# Sequence variants of a nanobody against a Cupin 2 barrel domain protein

The target is Cupin 2 conserved barrel domain-containing protein from a Megaviridae environmental sample.

Target sequence: MVGVALVKRGFIAQLHRHSEAENYYFIFGMGRMQVGDKVSVVTSPQKIKIAGNVPHAMTPLSSYVVLAYTFRKGPFSSIVYDYLDSKI

Starting nanobody, numbered sequentially along the chain: QVQLVESGGRLVQTGGSLRLSCAASGDTSGTIAVGWFRQAPGKEREFVAAIIWIGDRTYYADSVAGRFTISRDNAKNTVALQMNSLKPEDTAIYYCAATLGLEGDEFRRYWGQGTQVTVSS

Predicted structure:
């Protein structure tokens, strides 16, 4: 199952986790990617593997980032996102 | 191998319209997305528009939204950029780029040579 997102500079893919393992595929653009405690710069095209329950976030460094993302199971509506940073 | 060739760039007046084409040759199986980018002298290359093969979803930079339209002609293996209401700040070399998925979770990016668009006042 494949989803696609565009994240514009000035917005973020907010820090969160979920029990499902996930792959991010950077299609266009460049971003600062957090996976667990590690932060790196990712330049498209590139695949990033994210293990289940590992917190992750992405902040665009180019004017936007186009991502594809995949989960091993289920429709996207069955994924329970645990957002970790904003309100507290 | 994939080669991308842009065409259609020329001099036009402010308020005018122009249609760019990106023709692909070679083995284009596995195409994920095609995008248009532009670069003015002394500036960084910036995103203009993209079309994603799955669902033909389109995305635009804010500076061109509502004026530019990206489209795909699957019969001709081309991607077009229709540019309306052109402004002097749209002056740039326009490049198309394709991202293809390969075996083993590998990806490949191809770039065209660029086509010059000049918008006079």
């Amino acid at each position: 199952m494949v989803g696609v997102a565009l994240v514009k500079r000035g917005f973020i893919a907010q820090l969160h986790r979920h029990s499902e393992a996930e792959n991010y595929y950077f299609i266009f653009g460049m971003g600062r990617m957090q996976v667990g405690d590690k932060v790196s710069v990712v330049t498209s095209p590139q695949k990033i593997k994210i293990a289940g329950n590992v917190p992750h976030a992405m902040t665009p460094l180019s004017s936007y980032v186009v991502l594809a993302y995949t989960f091993r199971k289920g429709p996207f509506s069955s994924i329970v996102y645990d957002y970790l940073d904003s309100k507290i | 191998q994939v080669q991308l060739v842009e065409s259609g760039g020329r001099l036009v007046q402010t308020g005018g319209s122009l249609r760019l084409s990106c023709a692909a040759s070679g083995d284009t199986s596995g195409t994920i997305a095609v995008g248009w980018f532009r670069q003015a002298p002394g500036k960084e290359r910036e995103f203009v528009a993209a079309i994603i093969w799955i669902g033909d979803r389109t995305y635009y930079a804010d500076s061109v939204a509502g004026r530019f339209t990206i489209s795909r002609d699957n019969a001709k293996n081309t991607v077009a950029l229709q540019m309306n209401s052109l402004k002097p700040e749209d002056t740039a070399i326009y490049y198309c780029a394709a991202t293809l998925g390969l075996e083993g979770d590998e990806f490949r990016r191809y770039w065209g040579q660029g086509t010059q668009v000049t918008v006079s006042s």

The structures described here are computed, and each outcome reflects a predicted interface score, not a measured affinity.

## 1. I52V

The first parent sequence is the starting nanobody. Its I52 lies in CDR2 and packs against target V4, a strand residue. The replacement shortens this aliphatic side chain by one carbon.

For I52V, the model expects binding to rise. V52 still packs on V4, and the neighbouring framework residue F47 of the binder gains a contact with target V66. A plausible reading is that the smaller side chain keeps the greasy contact while leaving its surroundings more room to pack. I52V is carried forward into the parent sequence.

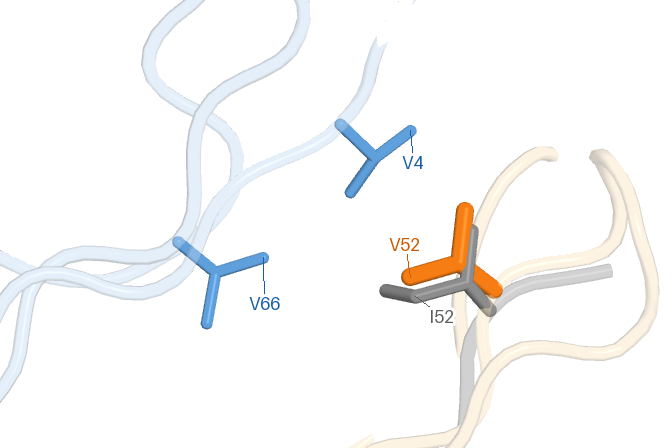
Close-up of I52V with target residues V4 and V66; the old side chain is gray, the new one orange and the target's residues blue. Throughout, dashed lines are the polar contacts of just the one model drawn; the text counts only contacts that most of the models share.

## 2. R109F

R109, in CDR3, has a mixed role in the parent sequence. Its side chain hydrogen-bonds to target S44 and to the backbone of target I27, and it also packs on F28 and P45. The replacement exchanges a long, charged side chain for an aromatic one.

The predicted verdict on R109F is strongly reduced binding. The modelled complex no longer settles into a pose that can be trusted, so no new contacts can be described. Phenylalanine could in principle still pack, but its side chain cannot form hydrogen bonds, and that loss is the likely problem. The parent sequence is unchanged.

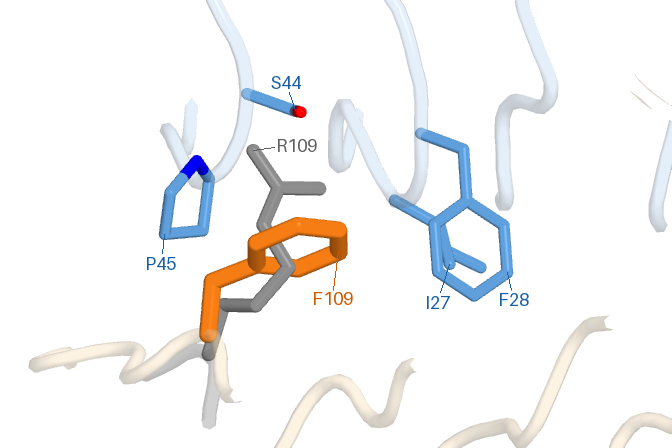
Close-up of R109F with target residues I27, F28, S44 and P45.

## 3. T99F/R108W

Two CDR3 residues change together. T99 hydrogen-bonds through its side chain to the backbone of target I27 and packs on I27 and P45. R108 makes only marginal contact with P45. Both replacements introduce large aromatic groups.

Honestly, the T99F/R108W mutant looks like a large step backward in the prediction. The model offers no reliable placement for either new side chain. Phenylalanine lacks the hydroxyl that lets T99 hydrogen-bond, which may contribute, but the pair cannot be separated here and R108W may be equally responsible. The parent sequence stays as it was.

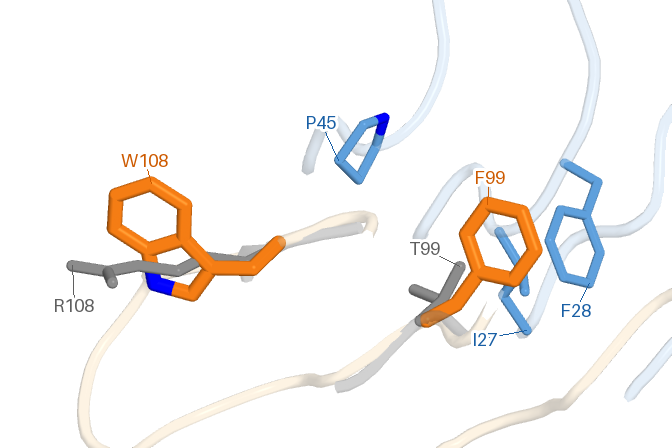
Close-up of T99F/R108W, laid onto the pose of the earlier design, with target residues I27, F28 and P45.

## 4. G35S

G35 sits at the end of CDR1 and has no side chain beyond a hydrogen. It only grazes target F28. The replacement adds a small hydroxymethyl group.

G35S leaves the binder a much weaker binder, according to the prediction. The interface is no longer modelled with confidence. The contact at this position is too slight to account for so large a drop by itself; the added bulk, small as it is, may disturb the packing around it. G35 is retained.

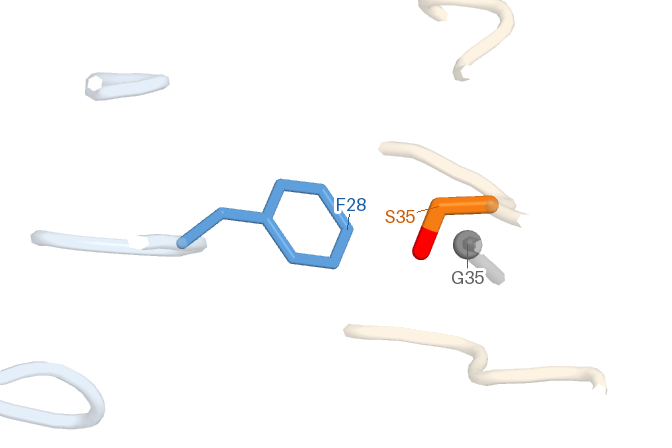
Close-up of G35S with target residue F28.

## 5. F107I

F107, in CDR3, packs on target Y25, P45 and Q46. The replacement keeps the position hydrophobic but swaps a flat aromatic ring for a branched aliphatic chain.

For F107I, the model expects binding to fall. I107 still packs on the same three target residues, although F47 elsewhere on the binder loses its contact with V66. Because the local contacts persist, the likelier cause is their quality: isoleucine lacks the aromatic face that phenylalanine can offer Y25 and P45. F107 remains in the parent sequence.

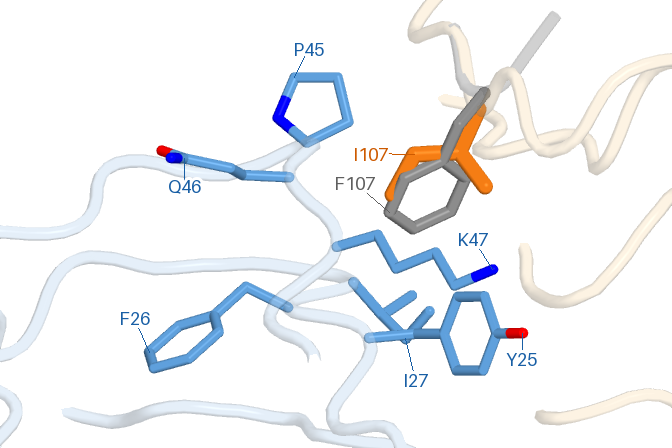
Close-up of F107I with target residues Y25, F26, I27, P45, Q46 and K47.

## 6. F107N

The same residue changes again, this time to asparagine. The parent F107 makes the contacts just described, with Y25, P45 and Q46. Asparagine is smaller and polar.

The predicted verdict on F107N is strongly reduced binding. The complex loses its well-defined modelled pose, and no contacts can be assigned to N107. A polar amide is a poor substitute for an aromatic ring against Y25 and P45, which probably explains the result. The parent sequence again keeps F107.

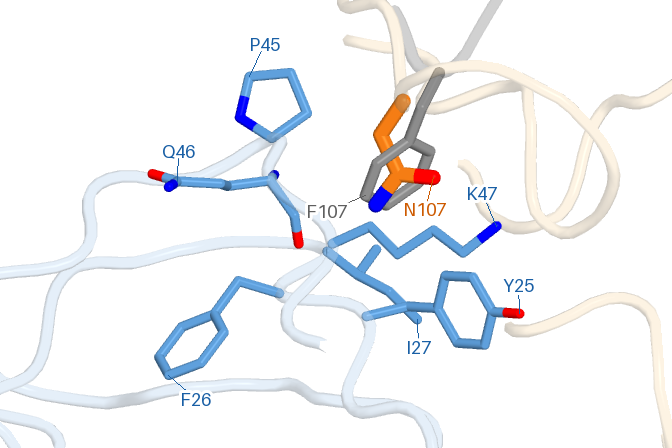
Close-up of F107N with target residues Y25, F26, I27, P45, Q46 and K47.

## 7. R57I/G101M

This variant joins a CDR2 replacement to one in CDR3. R57 packs on target V4 and hydrogen-bonds through its side chain to the V4 backbone. G101 has no consistent contact with the target. Both new residues are hydrophobic.

Honestly, the R57I/G101M mutant looks like an improvement in the prediction. I57 still packs on V4 without the hydrogen bond, and M101 now packs on Y25. Between them in sequence, Y59 of the binder gains packing on A5 and V66 and a side-chain hydrogen bond to the A5 backbone. Added hydrophobic contact is a reasonable explanation, but the two replacements are not tested apart, so neither can claim the gain. Both enter the parent sequence.

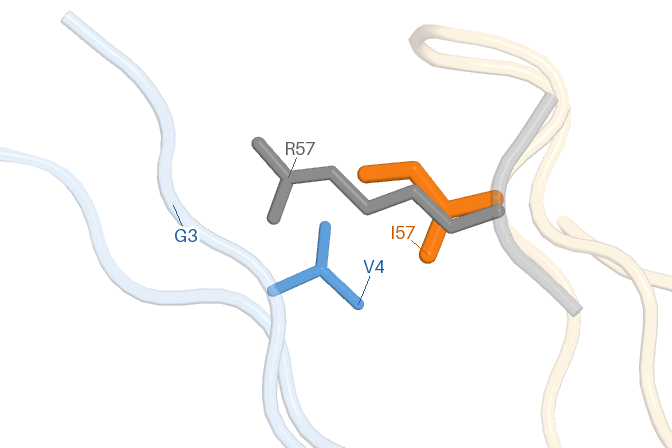
Close-up of R57I with target residues G3 and V4.

## 8. T99P

T99 now changes alone. As before, its side chain hydrogen-bonds to the backbone of target I27, and it packs on I27 and P45. Proline has no hydroxyl and restrains the chain around it.

T99P leaves the binder a much weaker binder in the model's estimate. The predicted arrangement of the two proteins becomes unreliable. Loss of the hydroxyl, and with it the hydrogen bond to I27, is the most direct explanation, though proline's rigidity could also play a part. T99 stays.

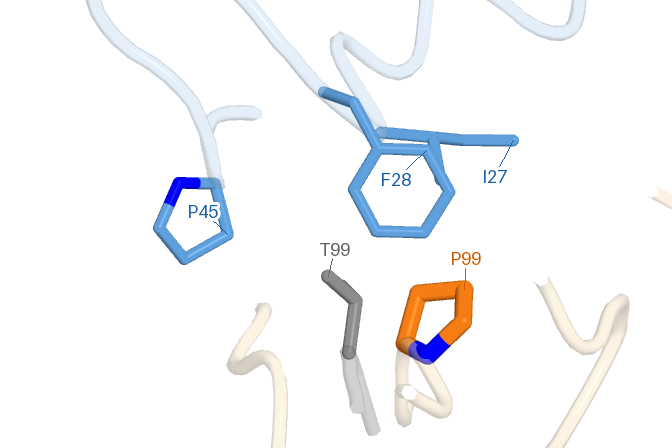
Close-up of T99P with target residues I27, F28 and P45.

## 9. I32M

I32, in CDR1, packs on target I27. The replacement exchanges a branched hydrophobic side chain for a longer, more flexible one.

For I32M, the model expects binding to hold at about the same level. M32 makes only light contact with Y25, I27 and A68, while A33 loses its packing on F28 and D105 its packing on K47. These changes would suggest some loss, so the contacts do not explain the near-equal result. The replacement is not carried forward.

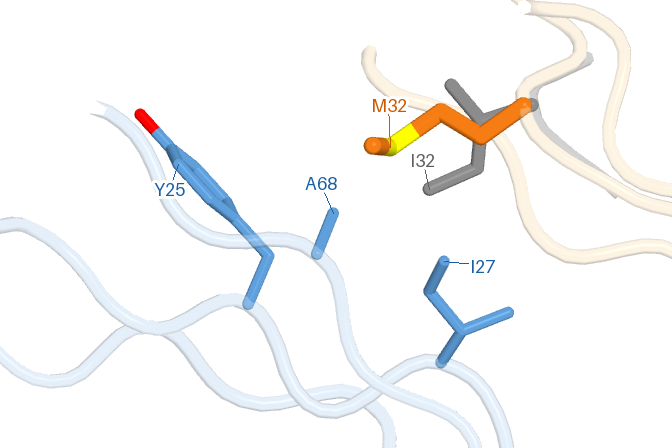
Close-up of I32M with target residues Y25, I27 and A68.

## 10. A50S

A50, in CDR2, packs its methyl group on target F28. Serine is nearly the same size but carries a hydroxyl.

The predicted verdict on A50S is strongly reduced binding. The model no longer finds a dependable pose. Since size barely changes, polarity is the likelier difference: a hydroxyl is less at ease than a methyl group against an aromatic ring. The parent sequence keeps A50.

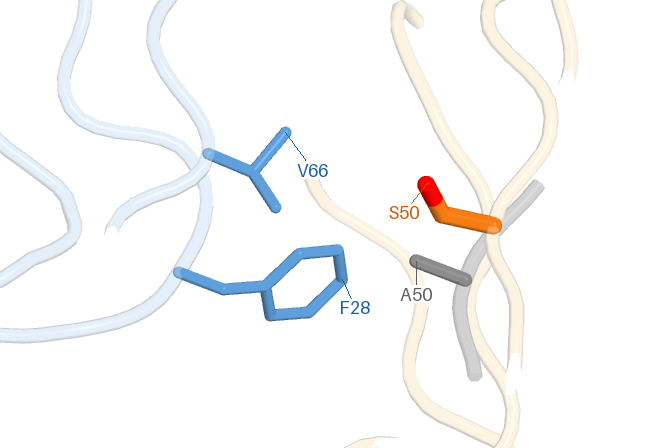
Close-up of A50S with target residues F28 and V66.

## 11. M101Y

M101, introduced into CDR3 earlier, packs on target Y25. The replacement puts a bulky aromatic residue with a hydroxyl in place of the flexible methionine.

Honestly, the M101Y mutant looks like a large step backward in the prediction. The whole pose shifts, and Y101 packs on V2 and T70 instead of Y25. F47 gives up L6 and V66 for F28, and I57 loses V4; T99 gains packing on Y25, and the backbone of Y60 hydrogen-bonds to target Y64. Tyrosine's rigid bulk probably does not fit the parent arrangement. M101 remains.

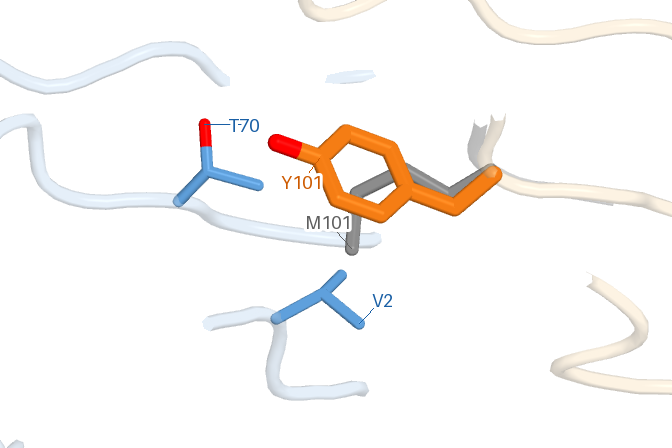
Close-up of M101Y, with the old binder laid onto the new pose, and target residues V2 and T70.

## 12. I32W/Y59V

In this pair, CDR1 residue I32 packs on target I27, and CDR2 residue Y59 packs on V4, A5, L6 and V66. The Y59 side chain also hydrogen-bonds to the backbone of V4 and A5. One replacement enlarges its side chain and the other shortens it.

I32W/Y59V leaves the binder a weaker binder, as predicted by the model. W32 packs on Y25 rather than I27, V59 retains only L6, and D105 loses its packing on K47. The shrunken contact at position 59 may well matter, but the joint change does not isolate it from I32W. Neither replacement is kept.

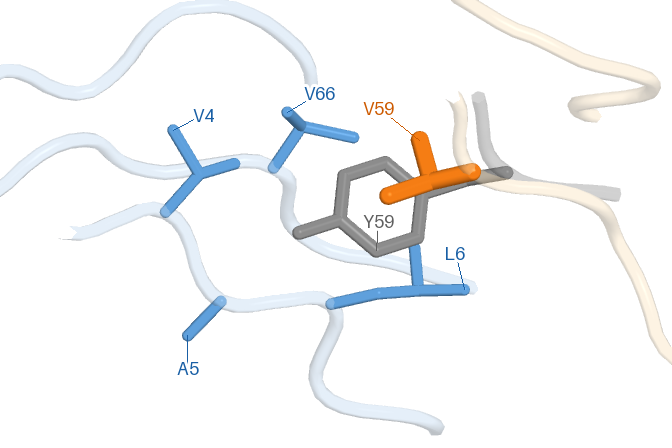
Close-up of Y59V with target residues V4, A5, L6 and V66.

## 13. Y59W

Y59 changes alone, from the same starting contacts: packing on V4, A5, L6 and V66, and hydrogen bonds to the V4 and A5 backbone. Tryptophan is aromatic but larger.

For Y59W, the model expects binding to fall sharply. W59 still packs on all four target residues, but its side chain makes neither hydrogen bond, and F47 loses V66. The extra bulk probably crowds this patch. The parent sequence retains Y59.

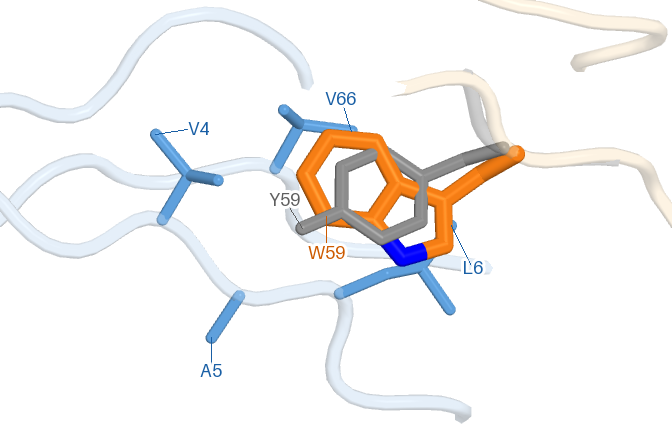
Close-up of Y59W with target residues V4, A5, L6 and V66.

## 14. Y59F

At the same position, phenylalanine keeps tyrosine's ring and removes only its hydroxyl. That hydroxyl is what allows the side chain to hydrogen-bond to the V4 and A5 backbone.

The predicted verdict on Y59F is improved binding. F59 packs on V4, A5, L6 and V66 exactly as Y59 does, without the hydrogen bonds. In surroundings this hydrophobic, being rid of a polar group may be worth more than the bonds it makes. Y59F joins the parent sequence.

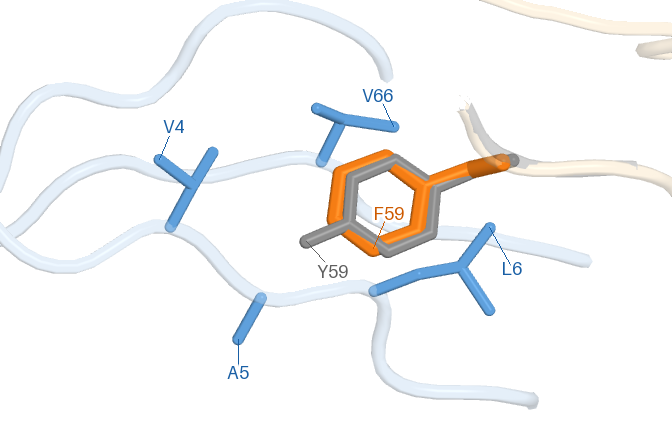
Close-up of Y59F with target residues V4, A5, L6 and V66.

## 15. F59W/F107Y

F59 packs on target V4, A5, L6 and V66, while F107 in CDR3 packs on Y25, P45, Q46 and K47. The first replacement enlarges the aromatic system; the second adds a hydroxyl to the ring.

Honestly, the F59W/F107Y mutant looks like a large step backward in the prediction. No trustworthy pose emerges for either residue. Tryptophan's bulk is a likely contributor, in keeping with Y59W, but the effect of F107Y cannot be read from this pair. Both phenylalanines stay.

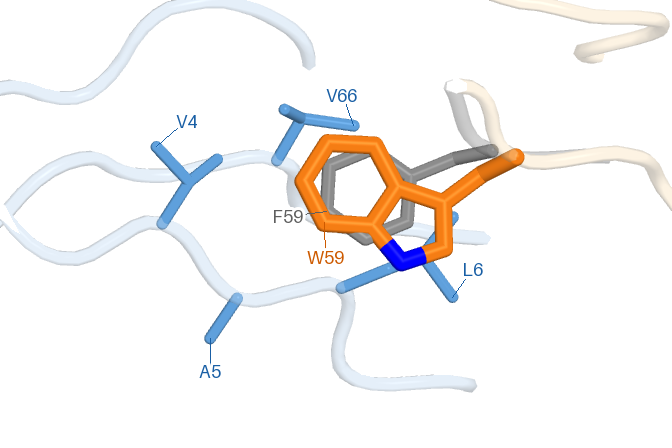
Close-up of F59W with target residues V4, A5, L6 and V66.

## 16. F59L

F59 makes the same four contacts, with V4, A5, L6 and V66. Leucine is hydrophobic too, but smaller and not aromatic.

F59L leaves the binder about as good a binder, by the model's estimate. L59 packs on L6 and V66 and gives up V4 and A5. Its hydrophobic character may be enough to offset the smaller contact. The parent sequence keeps F59.

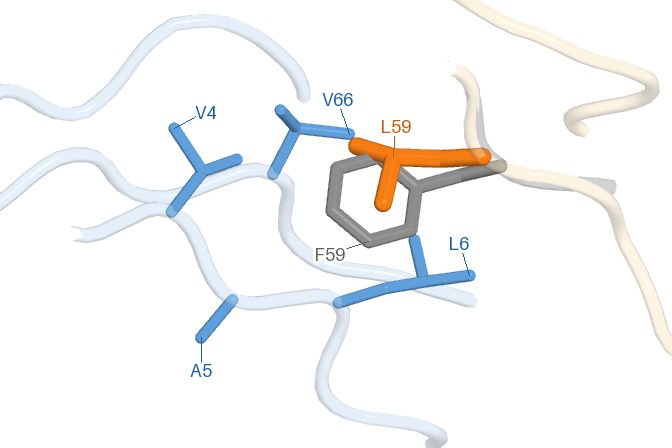
Close-up of F59L with target residues V4, A5, L6 and V66.

## 17. G35L

G35, at the end of CDR1, still only grazes target F28. Leucine adds a sizeable hydrophobic side chain.

For G35L, the model expects binding to fall sharply. The complex has no dependable modelled pose. As with G35S, added bulk is the probable cause, and here a hydrophobic side chain fares no better than a polar one. The parent sequence is unchanged.

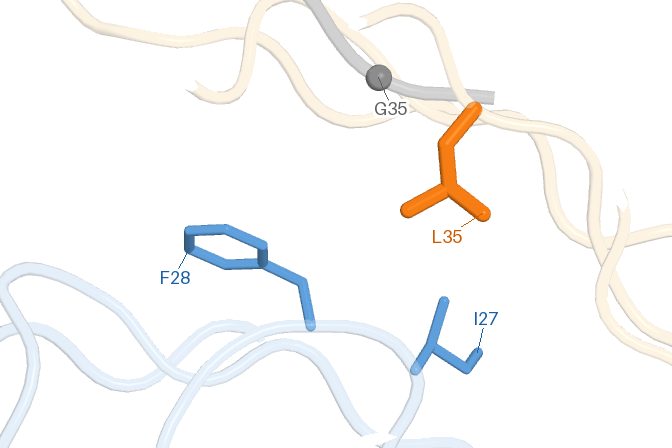
Close-up of G35L with target residues I27 and F28.

## Final sequence

The overall best design combines I52V, R57I, G101M and Y59F. It is predicted to bind far better than the starting nanobody, with moderate confidence in the modelled interface.

Final nanobody sequence: QVQLVESGGRLVQTGGSLRLSCAASGDTSGTIAVGWFRQAPGKEREFVAAIVWIGDITFYADSVAGRFTISRDNAKNTVALQMNSLKPEDTAIYYCAATLMLEGDEFRRYWGQGTQVTVSS

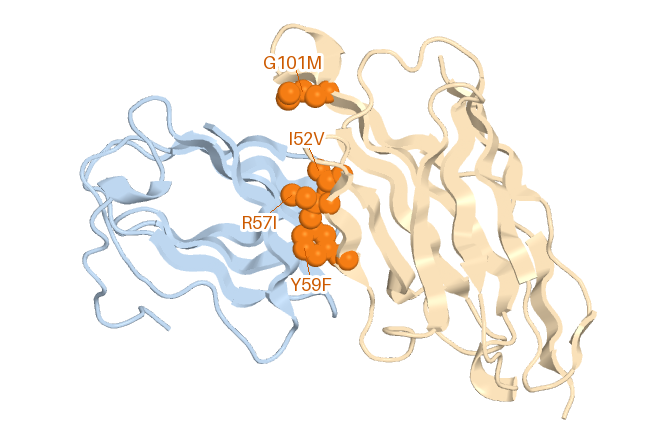
The whole final complex, with the target in pale blue, the binder in pale orange, and the side chains that differ from the start as orange spheres.

## What this target wants from a binder

The predictions favor a hydrophobic CDR2 against the target strand residues V4, A5, L6 and V66. Position 59 suits a mid-sized hydrophobic side chain: phenylalanine is preferred to tyrosine, leucine is about equal to phenylalanine, and tryptophan appears too large. Valine at 52 is favored over isoleucine. Isoleucine at 57 and methionine at 101 are favored as a pair, with their separate shares unknown; tyrosine at 101 is disfavored.

CDR3 needs more specific chemistry. Position 107 favors phenylalanine against Y25 and P45, position 99 a threonine that can hydrogen-bond to the I27 backbone, and position 109 an arginine that reaches I27 and S44. Near F28, the predictions favor a small, nonpolar alanine at 50 and no side chain at all at 35. Position 32 tolerates methionine.

D62 and D105 form modelled salt bridges with target K8 and K47. Neither is varied here, but keeping these acids opposite the lysines is sensible. The main things to avoid are added bulk at 35 and 59, polar replacements at 50 and 107, and the loss of hydrogen-bonding side chains at 99 and 109.